Minibinder variants against a Spirochaetota cupin domain-containing protein

Target sequence: MVLRRSEMEREGRPQMRGGRGECTLTLVGGRSLQQHLRVLAEIVIPPGASIGRHDHTHETEYYLILEGKGLVDDNGTLVEVHPGDTVITTGGATHSIETIGETSLRMIAVIVTDA

Starting binder sequence: SEEEAFKLLGSGKFREMSFIEQIKASLRVAIALEKRALRAERKKNGGKKTKRSRFYERAIRSLRSVLRALEAQ

Predicted structure:
């Protein structure tokens, strides 16, 4: 299997999950790569933008923070995140994330599911 | 090592890696986190299999399968 970056789909997601501004996703893959991998993507969240509050049931989402600075609402607790941090959401917990500062937040999103 | 995977994720060296190498490194971190969750679940339940431990085992296998495929390209 060969995954070429030039062939990966890129999508603008305005008001992603009811958030602000527009996030840009690079879709690395998902279930096409492996049955229980729902999402494998790069997400770029520019200054002033966010991913709105949502939950994860019967799955786990990882945000692996690569660049920039973010503010996570982790199931009701506000936490600042930086490169090298990972946000983990599972078991019906809710979360949102927004970019803070003047540079975009860049992260890898991974969702592994039971289904 | 798991510690090396976590340290790499936020480093300047990581930012100089190709996109695919960054994906591989990210998968290694996700696998490490699933293994930590599995170990905690096993310790909590005296080594007995649970619905959660079976989920973590599947997640690890799934992520490893993708990582191996990327390592082969």
């Amino acid at each position: 299997m060969v995954l070429r970056r030039s062939e990966m789909e890129r999508e603008g997601r305005p008001q992603m999950r009811g958030g602000r501004g527009e996030c840009t996703l690079t879709l690395v893959g998902g279930r096409s790569l492996q049955q229980h991998l729902r999402v494998l993507a790069e997400i770029v969240i520019p200054p002033g933008a966010s991913i709105g509050r949502h939950d994860h049931t019967h799955e786990t989402e990882y945000y692996l923070i690569l660049e920039g600075k973010g503010l996570v609402d982790d199931n009701g607790t506000l936490v600042e995140v930086h490169p090298g941090d990972t946000v983990i959401t599972t078991g019906g917990a809710t979360h949102s994330i927004e970019t803070i500062g003047e540079t975009s937040l860049r992260m890898i999103a991974v969702i592994v599911t039971d289904a | 090592s798991e510690e090396e995977a976590f340290k790499l994720l936020g480093s300047g060296k990581f930012r100089e890696m190709s996109f695919i190498e960054q994906i591989k490194a990210s998968l290694r971190v996700a696998i490490a986190l699933e293994k930590r969750a599995l170990r905690a679940e096993r310790k909590k339940n005296g080594g007995k299999k649970t619905k959660r431990s079976r989920f973590y085992e599947r997640a690890i296998r799934s992520l490893r399968s993708v990582l191996r495929a990327l390592e082969a390209q």

All structures and effects on binding were computed from a model's assessment of the interface, and none was measured.

1. Binder alanine 59 to phenylalanine and alanine 69 to phenylalanine made predicted affinity much lower than for the starting design, which remained the current lead. Ala59 had rested against target Val112 and Ala69 had grazed target Met1. The variant could not be placed reliably, perhaps because helix 3 had no room for one or both rings.

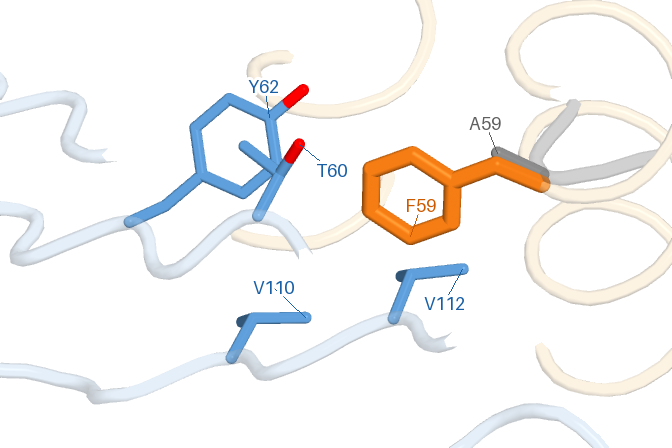
Alanine 59 to phenylalanine overlaid on the earlier pose, with the old side chain gray, the new one orange, and target Thr60, Tyr62, Val110 and Val112 blue. Here and below, any dashes link polar atoms that lie close in one sampled model; the text counts only contacts that most of the models share.

2. With phenylalanine 19 to valine and isoleucine 20 to glutamate, both in helix 2, computed binding went down sharply. Phe19 had lain against target Arg5, Met8, Val28 and Glu42, and Ile20 against target Leu3. No dependable pose emerged. Shrinking the ring and adding charge beside a leucine probably cost nonpolar contact.

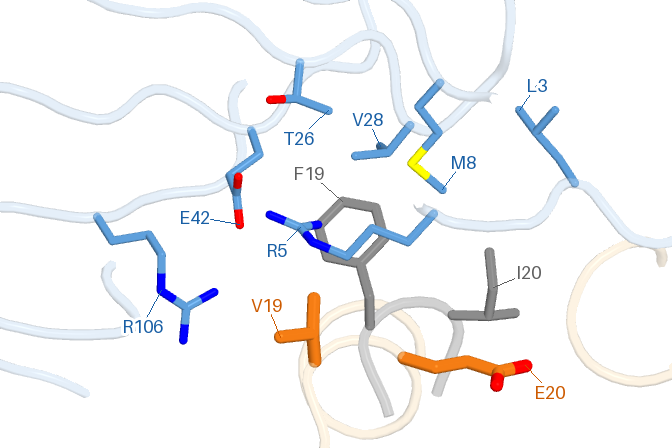
Phenylalanine 19 to valine and isoleucine 20 to glutamate, near target Leu3, Arg5, Met8 and Val28.

3. Phenylalanine 19 to leucine with phenylalanine 55 to leucine came out far behind in the prediction. Besides the ring at 19, this removed a helix 3 ring that had covered target Glu59, Val112, Thr113 and Asp114. The binder's placement was too uncertain to show what either leucine did.

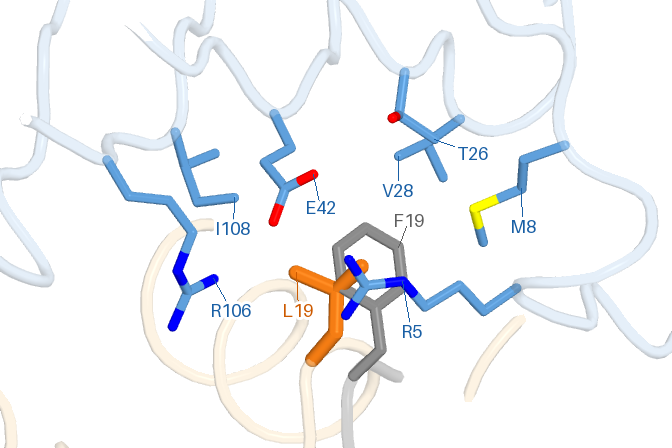
Phenylalanine 19 to leucine, near target Arg5, Met8, Val28 and Glu42.

4. Leucine 9 to phenylalanine and leucine 33 to serine made the modelled interaction much stronger. In helix 1, Phe9 kept the leucine's contacts with target Leu64, Leu66 and Gly84. In helix 2, Ser33 gave up target Thr86 and Ile88 but added a hydrogen bond to target Tyr62. Binder Phe14 also gained target Pro83 and Gly84. The broader ring, the new hydrogen bond or both may have helped. This variant became the current lead.

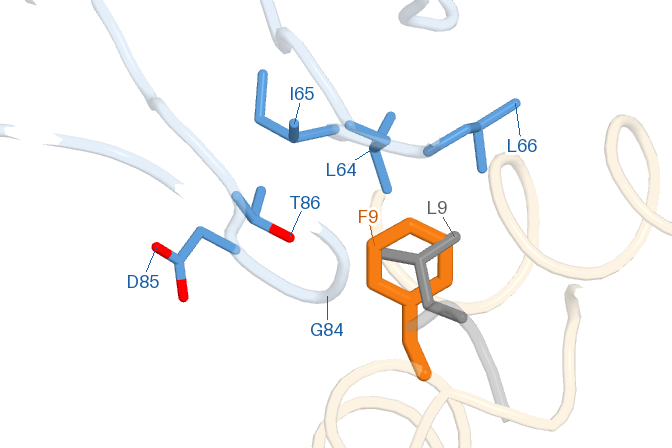
Leucine 9 to phenylalanine, near target Leu64, Leu66 and Gly84.

5. Phenylalanine 19 to leucine and serine 62 to alanine left predicted affinity about level with the current lead, and neither was kept. In a shifted pose, Leu19 retained only target Glu42, while Ala62 in helix 3 moved from target Gln34 to Tyr62 and Val112. New contacts, including binder Ile20 with target Met8, may have offset the lost ring.

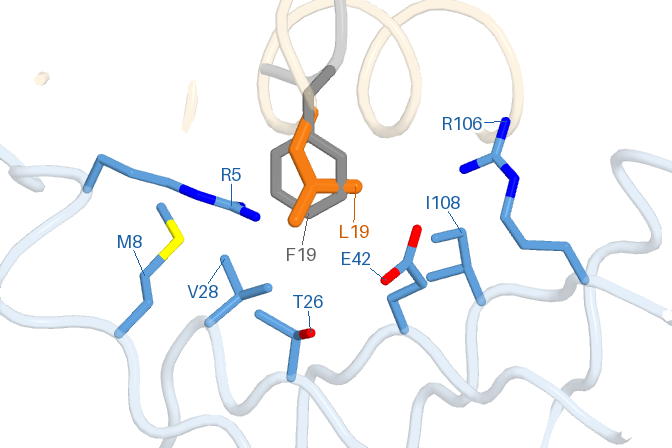
Phenylalanine 19 to leucine, beside target Met8, Val28 and Glu42.

6. After glutamate 34 to tyrosine and glutamine 73 to methionine, the modelled interface deteriorated greatly. The pose shifted, with Tyr34 in helix 2 against target Tyr62, Thr86 and Ile88, and the terminal Met73 against target Met1, Leu3 and Leu33. This packing apparently could not replace the old hydrogen bonds, from Glu34 to target Tyr62 and from Gln73 to the backbone of target Leu3.

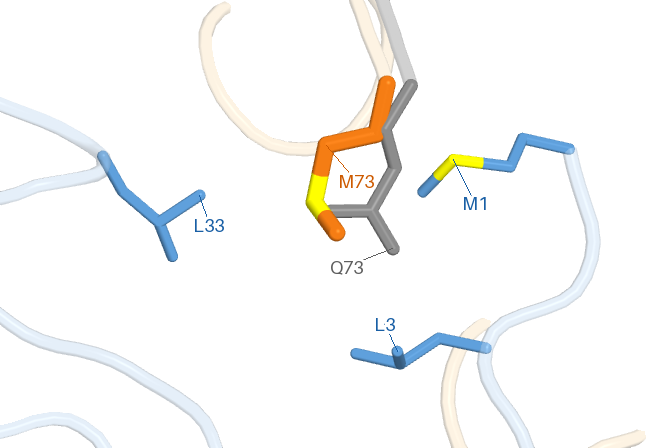
Glutamine 73 to methionine near target Met1, Leu3 and Leu33, with the old binder overlaid on the new pose.

7. Phenylalanine 55 to histidine and glutamine 73 to isoleucine sent computed binding far down. The binder shifted, and His55 met target Ile88 instead of the patch around Val112. Ile73 touched target Met1, Leu3 and Leu33 but lacked the backbone hydrogen bond. Either that loss or the smaller, more polar ring could have been responsible.

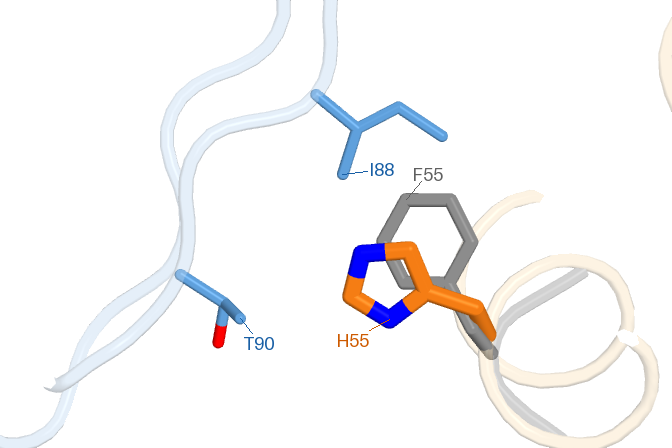
Phenylalanine 55 to histidine near target Ile88 and Thr90, with the old binder overlaid on the new pose.

8. For phenylalanine 9 to methionine with serine 26 to phenylalanine, predicted affinity was much lower. No trustworthy complex was obtained. Ser26 in helix 2 had sat against target Leu64 and Ile108, so a ring there may have crowded those strands, while Met9 offered no aromatic face to target Leu64 and Leu66.

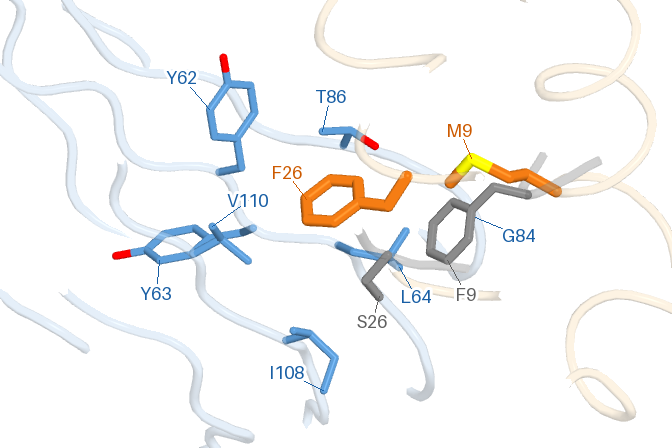
Serine 26 to phenylalanine and phenylalanine 9 to methionine, near target Tyr62, Leu64, Gly84 and Ile108.

9. Serine 33 to arginine and phenylalanine 55 to methionine left the modelled interaction far weaker. The pose was unresolved. A long, charged arginine may have fitted poorly where serine had bonded to target Tyr62, and flexible methionine may have covered target Val112 less well than the ring.

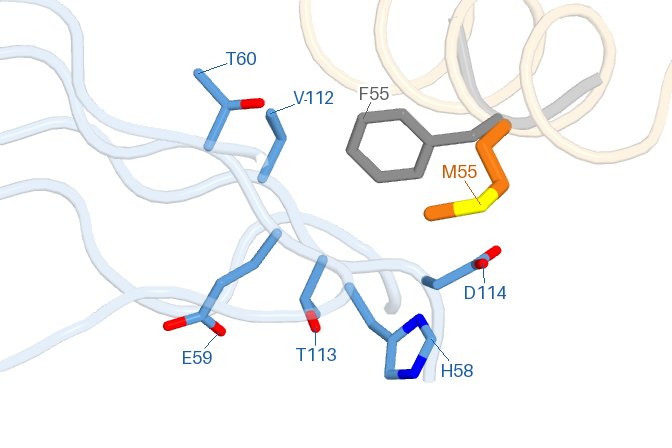
Phenylalanine 55 to methionine overlaid on the earlier pose, near target Glu59, Val112, Thr113 and Asp114.

10. With isoleucine 20 to tryptophan and leucine 70 to alanine, computed binding was essentially unchanged, and the current lead stood. Ile20 had only brushed target Leu3 and Met8, whereas Trp20 lay against both and reached target Arg5 and Val28. In helix 3, Ala70 nearly lost the leucine's contact with target Leu3. Gain and loss may have cancelled.

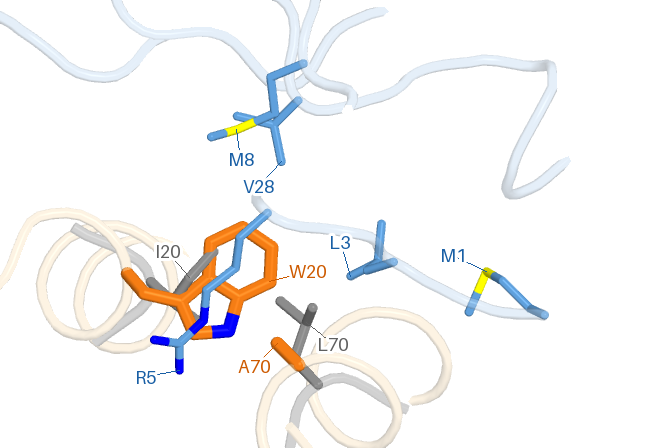
Isoleucine 20 to tryptophan and leucine 70 to alanine, near target Leu3, Arg5, Met8 and Val28.

11. Phenylalanine 14 to tryptophan with phenylalanine 19 to glutamate fell far behind in the prediction. Phe14, in a binder loop, had fitted against target Leu66, Pro83 and Gly84. The new arrangement was uncertain, but tryptophan may have been too large there, and Glu19 would have brought like charge near target Glu42.

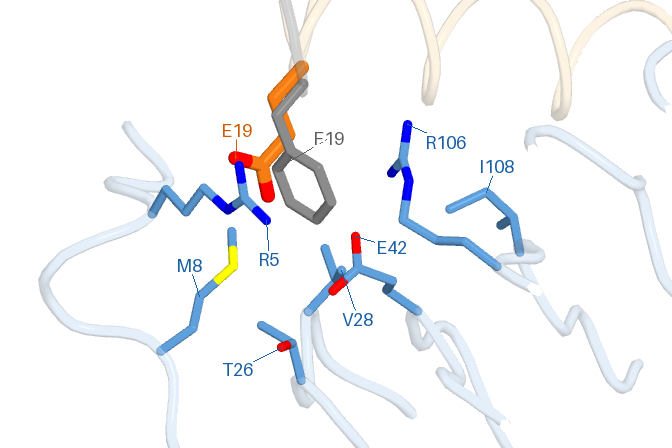
Phenylalanine 19 to glutamate overlaid on the earlier pose, near target Arg5, Val28 and Glu42.

12. Phenylalanine 9 to leucine and serine 33 to phenylalanine lowered predicted affinity. Leu9 kept target Gly84 but lost Leu64 and Leu66, and binder Phe14 lost target Pro83 and Gly84. Phe33 covered target Tyr62, Thr86 and Ile88 without the serine's hydrogen bond. The edits seemed to undo gains made in variant 4.

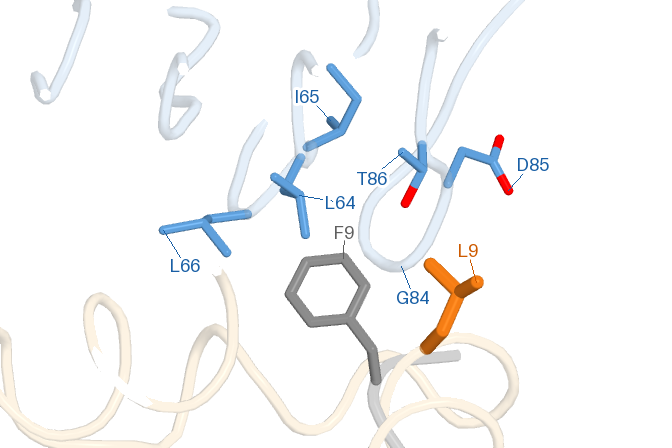
Phenylalanine 9 to leucine, near target Leu64, Leu66 and Gly84.

13. Phenylalanine 9 to serine and phenylalanine 19 to glutamate made the modelled interface deteriorate severely. The binder found no reliable position. Polar side chains had replaced the rings covering target Leu64 and Leu66 at one site and Met8 and Val28 at the other, probably leaving too little hydrophobic contact.

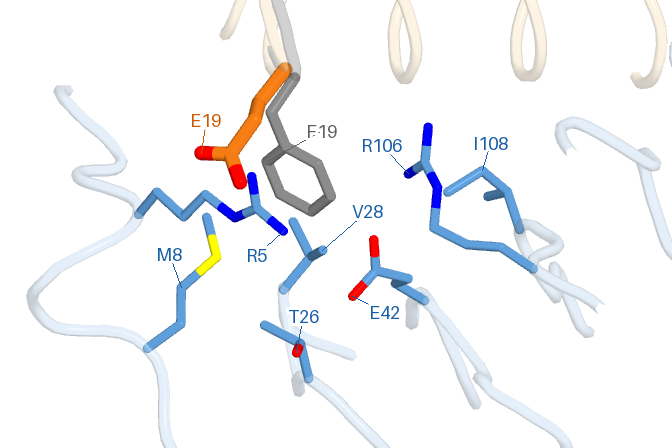
Phenylalanine 19 to glutamate superposed on the earlier pose, beside target Met8, Val28 and Glu42.

14. After phenylalanine 19 to glutamine and serine 33 to methionine, computed binding dropped steeply. New contacts could not be assigned with confidence. Glutamine was presumably a poor match for target Met8 and Val28, and methionine lacked the hydroxyl that suited target Tyr62.

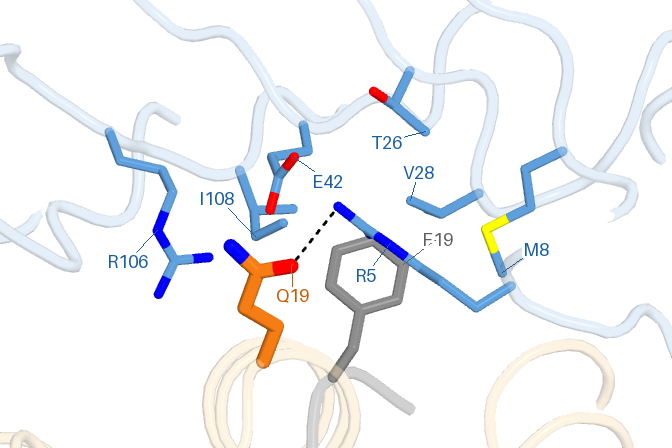
Phenylalanine 19 to glutamine, near target Arg5, Met8, Val28 and Glu42.

15. With phenylalanine 14 to alanine and serine 33 to leucine, the modelled interaction got weaker. Ala14 lost target Pro83 and Gly84 and scarcely reached Leu66. Leu33 touched target Tyr62 and Ile88 but made no hydrogen bond. Either loss could have contributed.

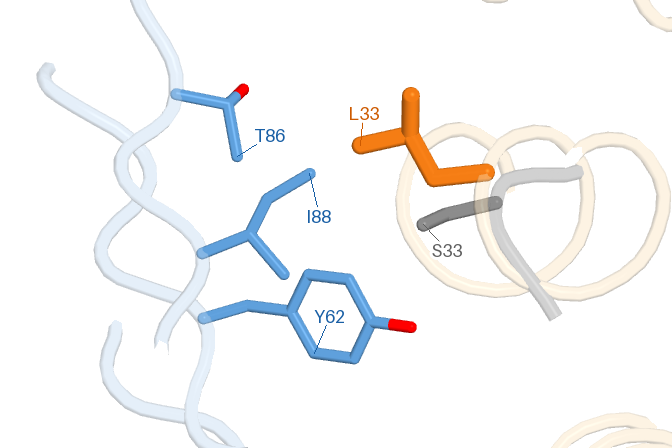
Serine 33 to leucine, near target Tyr62, Thr86 and Ile88.

16. Phenylalanine 14 to serine and isoleucine 20 to tryptophan gave much lower predicted affinity. No convincing pose was found. Since Trp20 had been tolerated in variant 10, losing the Phe14 ring from target Leu66, Pro83 and Gly84 seemed the likelier cause, although the earlier tryptophan had come with a smaller residue at binder position 70.

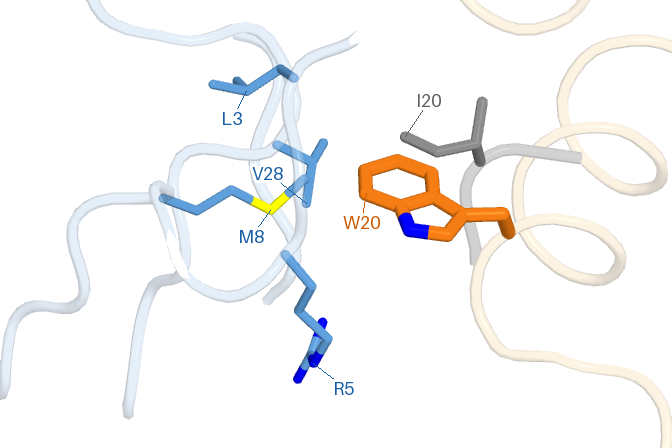
Isoleucine 20 to tryptophan, near target Leu3, Arg5, Met8 and Val28.

17. Phenylalanine 19 to valine with glutamine 22 to methionine came out a long way behind in the prediction. In helix 2, Gln22 had touched target Leu66 and hydrogen-bonded to target Arg106. The variant's pose was doubtful, but methionine would be unlikely to keep that bond, and valine would fill less of the Phe19 site.

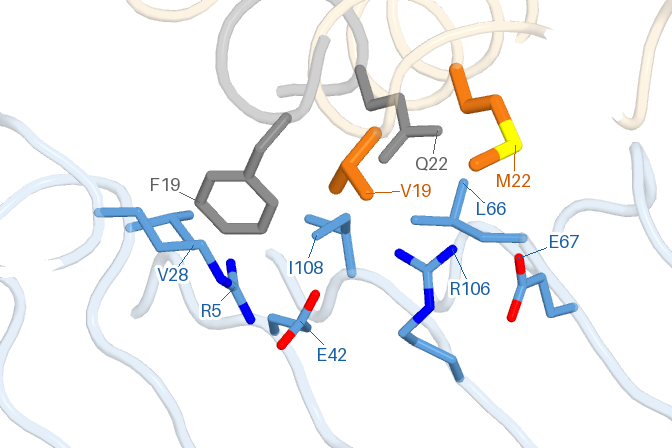
Phenylalanine 19 to valine and glutamine 22 to methionine, near target Val28, Glu42, Leu66 and Arg106.

18. Phenylalanine 19 to serine and phenylalanine 55 to isoleucine greatly weakened the modelled interaction. The complex could not be modelled with confidence, plausibly because aromatic cover was removed from target Met8 and Val28 and from the patch around target Val112 at the same time.

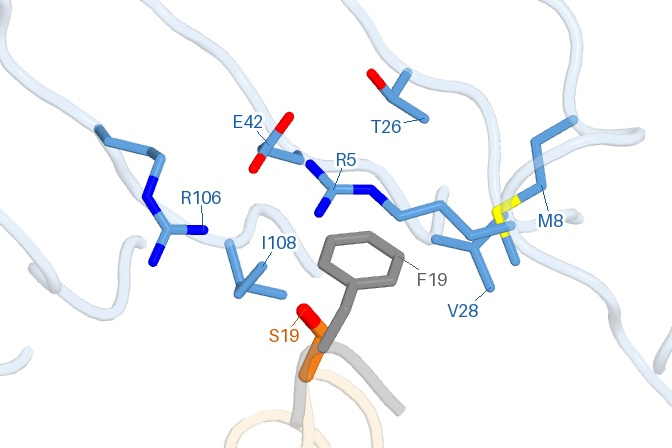
Phenylalanine 19 to serine overlaid on the earlier pose, near target Arg5, Met8, Val28 and Glu42.

19. With glycine 10 to alanine and alanine 30 to valine, the modelled interface improved. Val30 in helix 2 kept the alanine's contact with target Tyr62 and also reached target Val110, probably filling a small gap. Ala10, like the glycine, only skimmed target Gly84, though it may have steadied helix 1. Binder Phe55 lost target Glu59. Neither edit was tested alone, and both passed into the current lead.

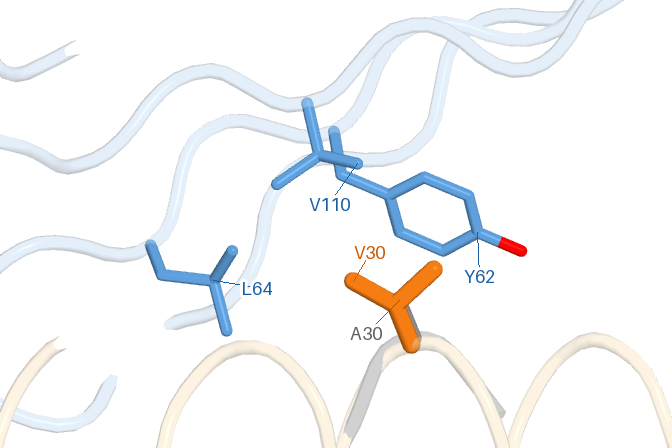
Alanine 30 to valine, near target Tyr62, Leu64 and Val110.

The best design overall was variant 19, far ahead of the start in the prediction. It carried leucine 9 to phenylalanine, glycine 10 to alanine, alanine 30 to valine and leucine 33 to serine, and its interface was modelled with confidence.

Final binder sequence: SEEEAFKLFASGKFREMSFIEQIKASLRVVIASEKRALRAERKKNGGKKTKRSRFYERAIRSLRSVLRALEAQ

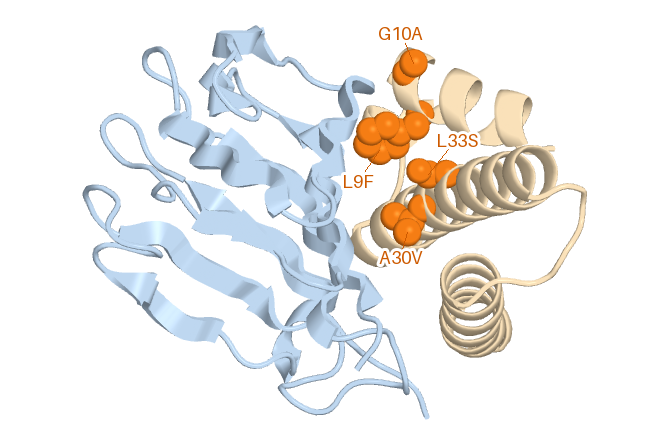
The final complex, with the target pale blue, the binder pale orange and side chains that differ from the start as orange spheres.

Because the edits came in pairs, the preferences at single positions remained inferences. The predictions favored phenylalanine at binder positions 9 and 14, over target Leu66 and Gly84; at 19, against target Arg5, Met8, Val28 and Glu42; and at 55, against target Val112 to Asp114. Where the helices met the target's strands, they favored compact binder residues: Ser26, Ala59, Val30 beside target Tyr62 and Val110, and Ser33 hydrogen-bonded to target Tyr62. The favored design also kept polar links from binder Gln22, Glu34, Arg58 and Gln73 to target Arg106, Tyr62, Asp114 and the Leu3 backbone, respectively.

The predictions disfavored variants with bulky side chains at binder positions 26, 33 or 59, with the hydrogen bonds at 22, 34 or 73 removed, or with any of those four phenylalanines replaced. The exception was leucine at 19, which held level when paired with alanine at 62 in a shifted pose.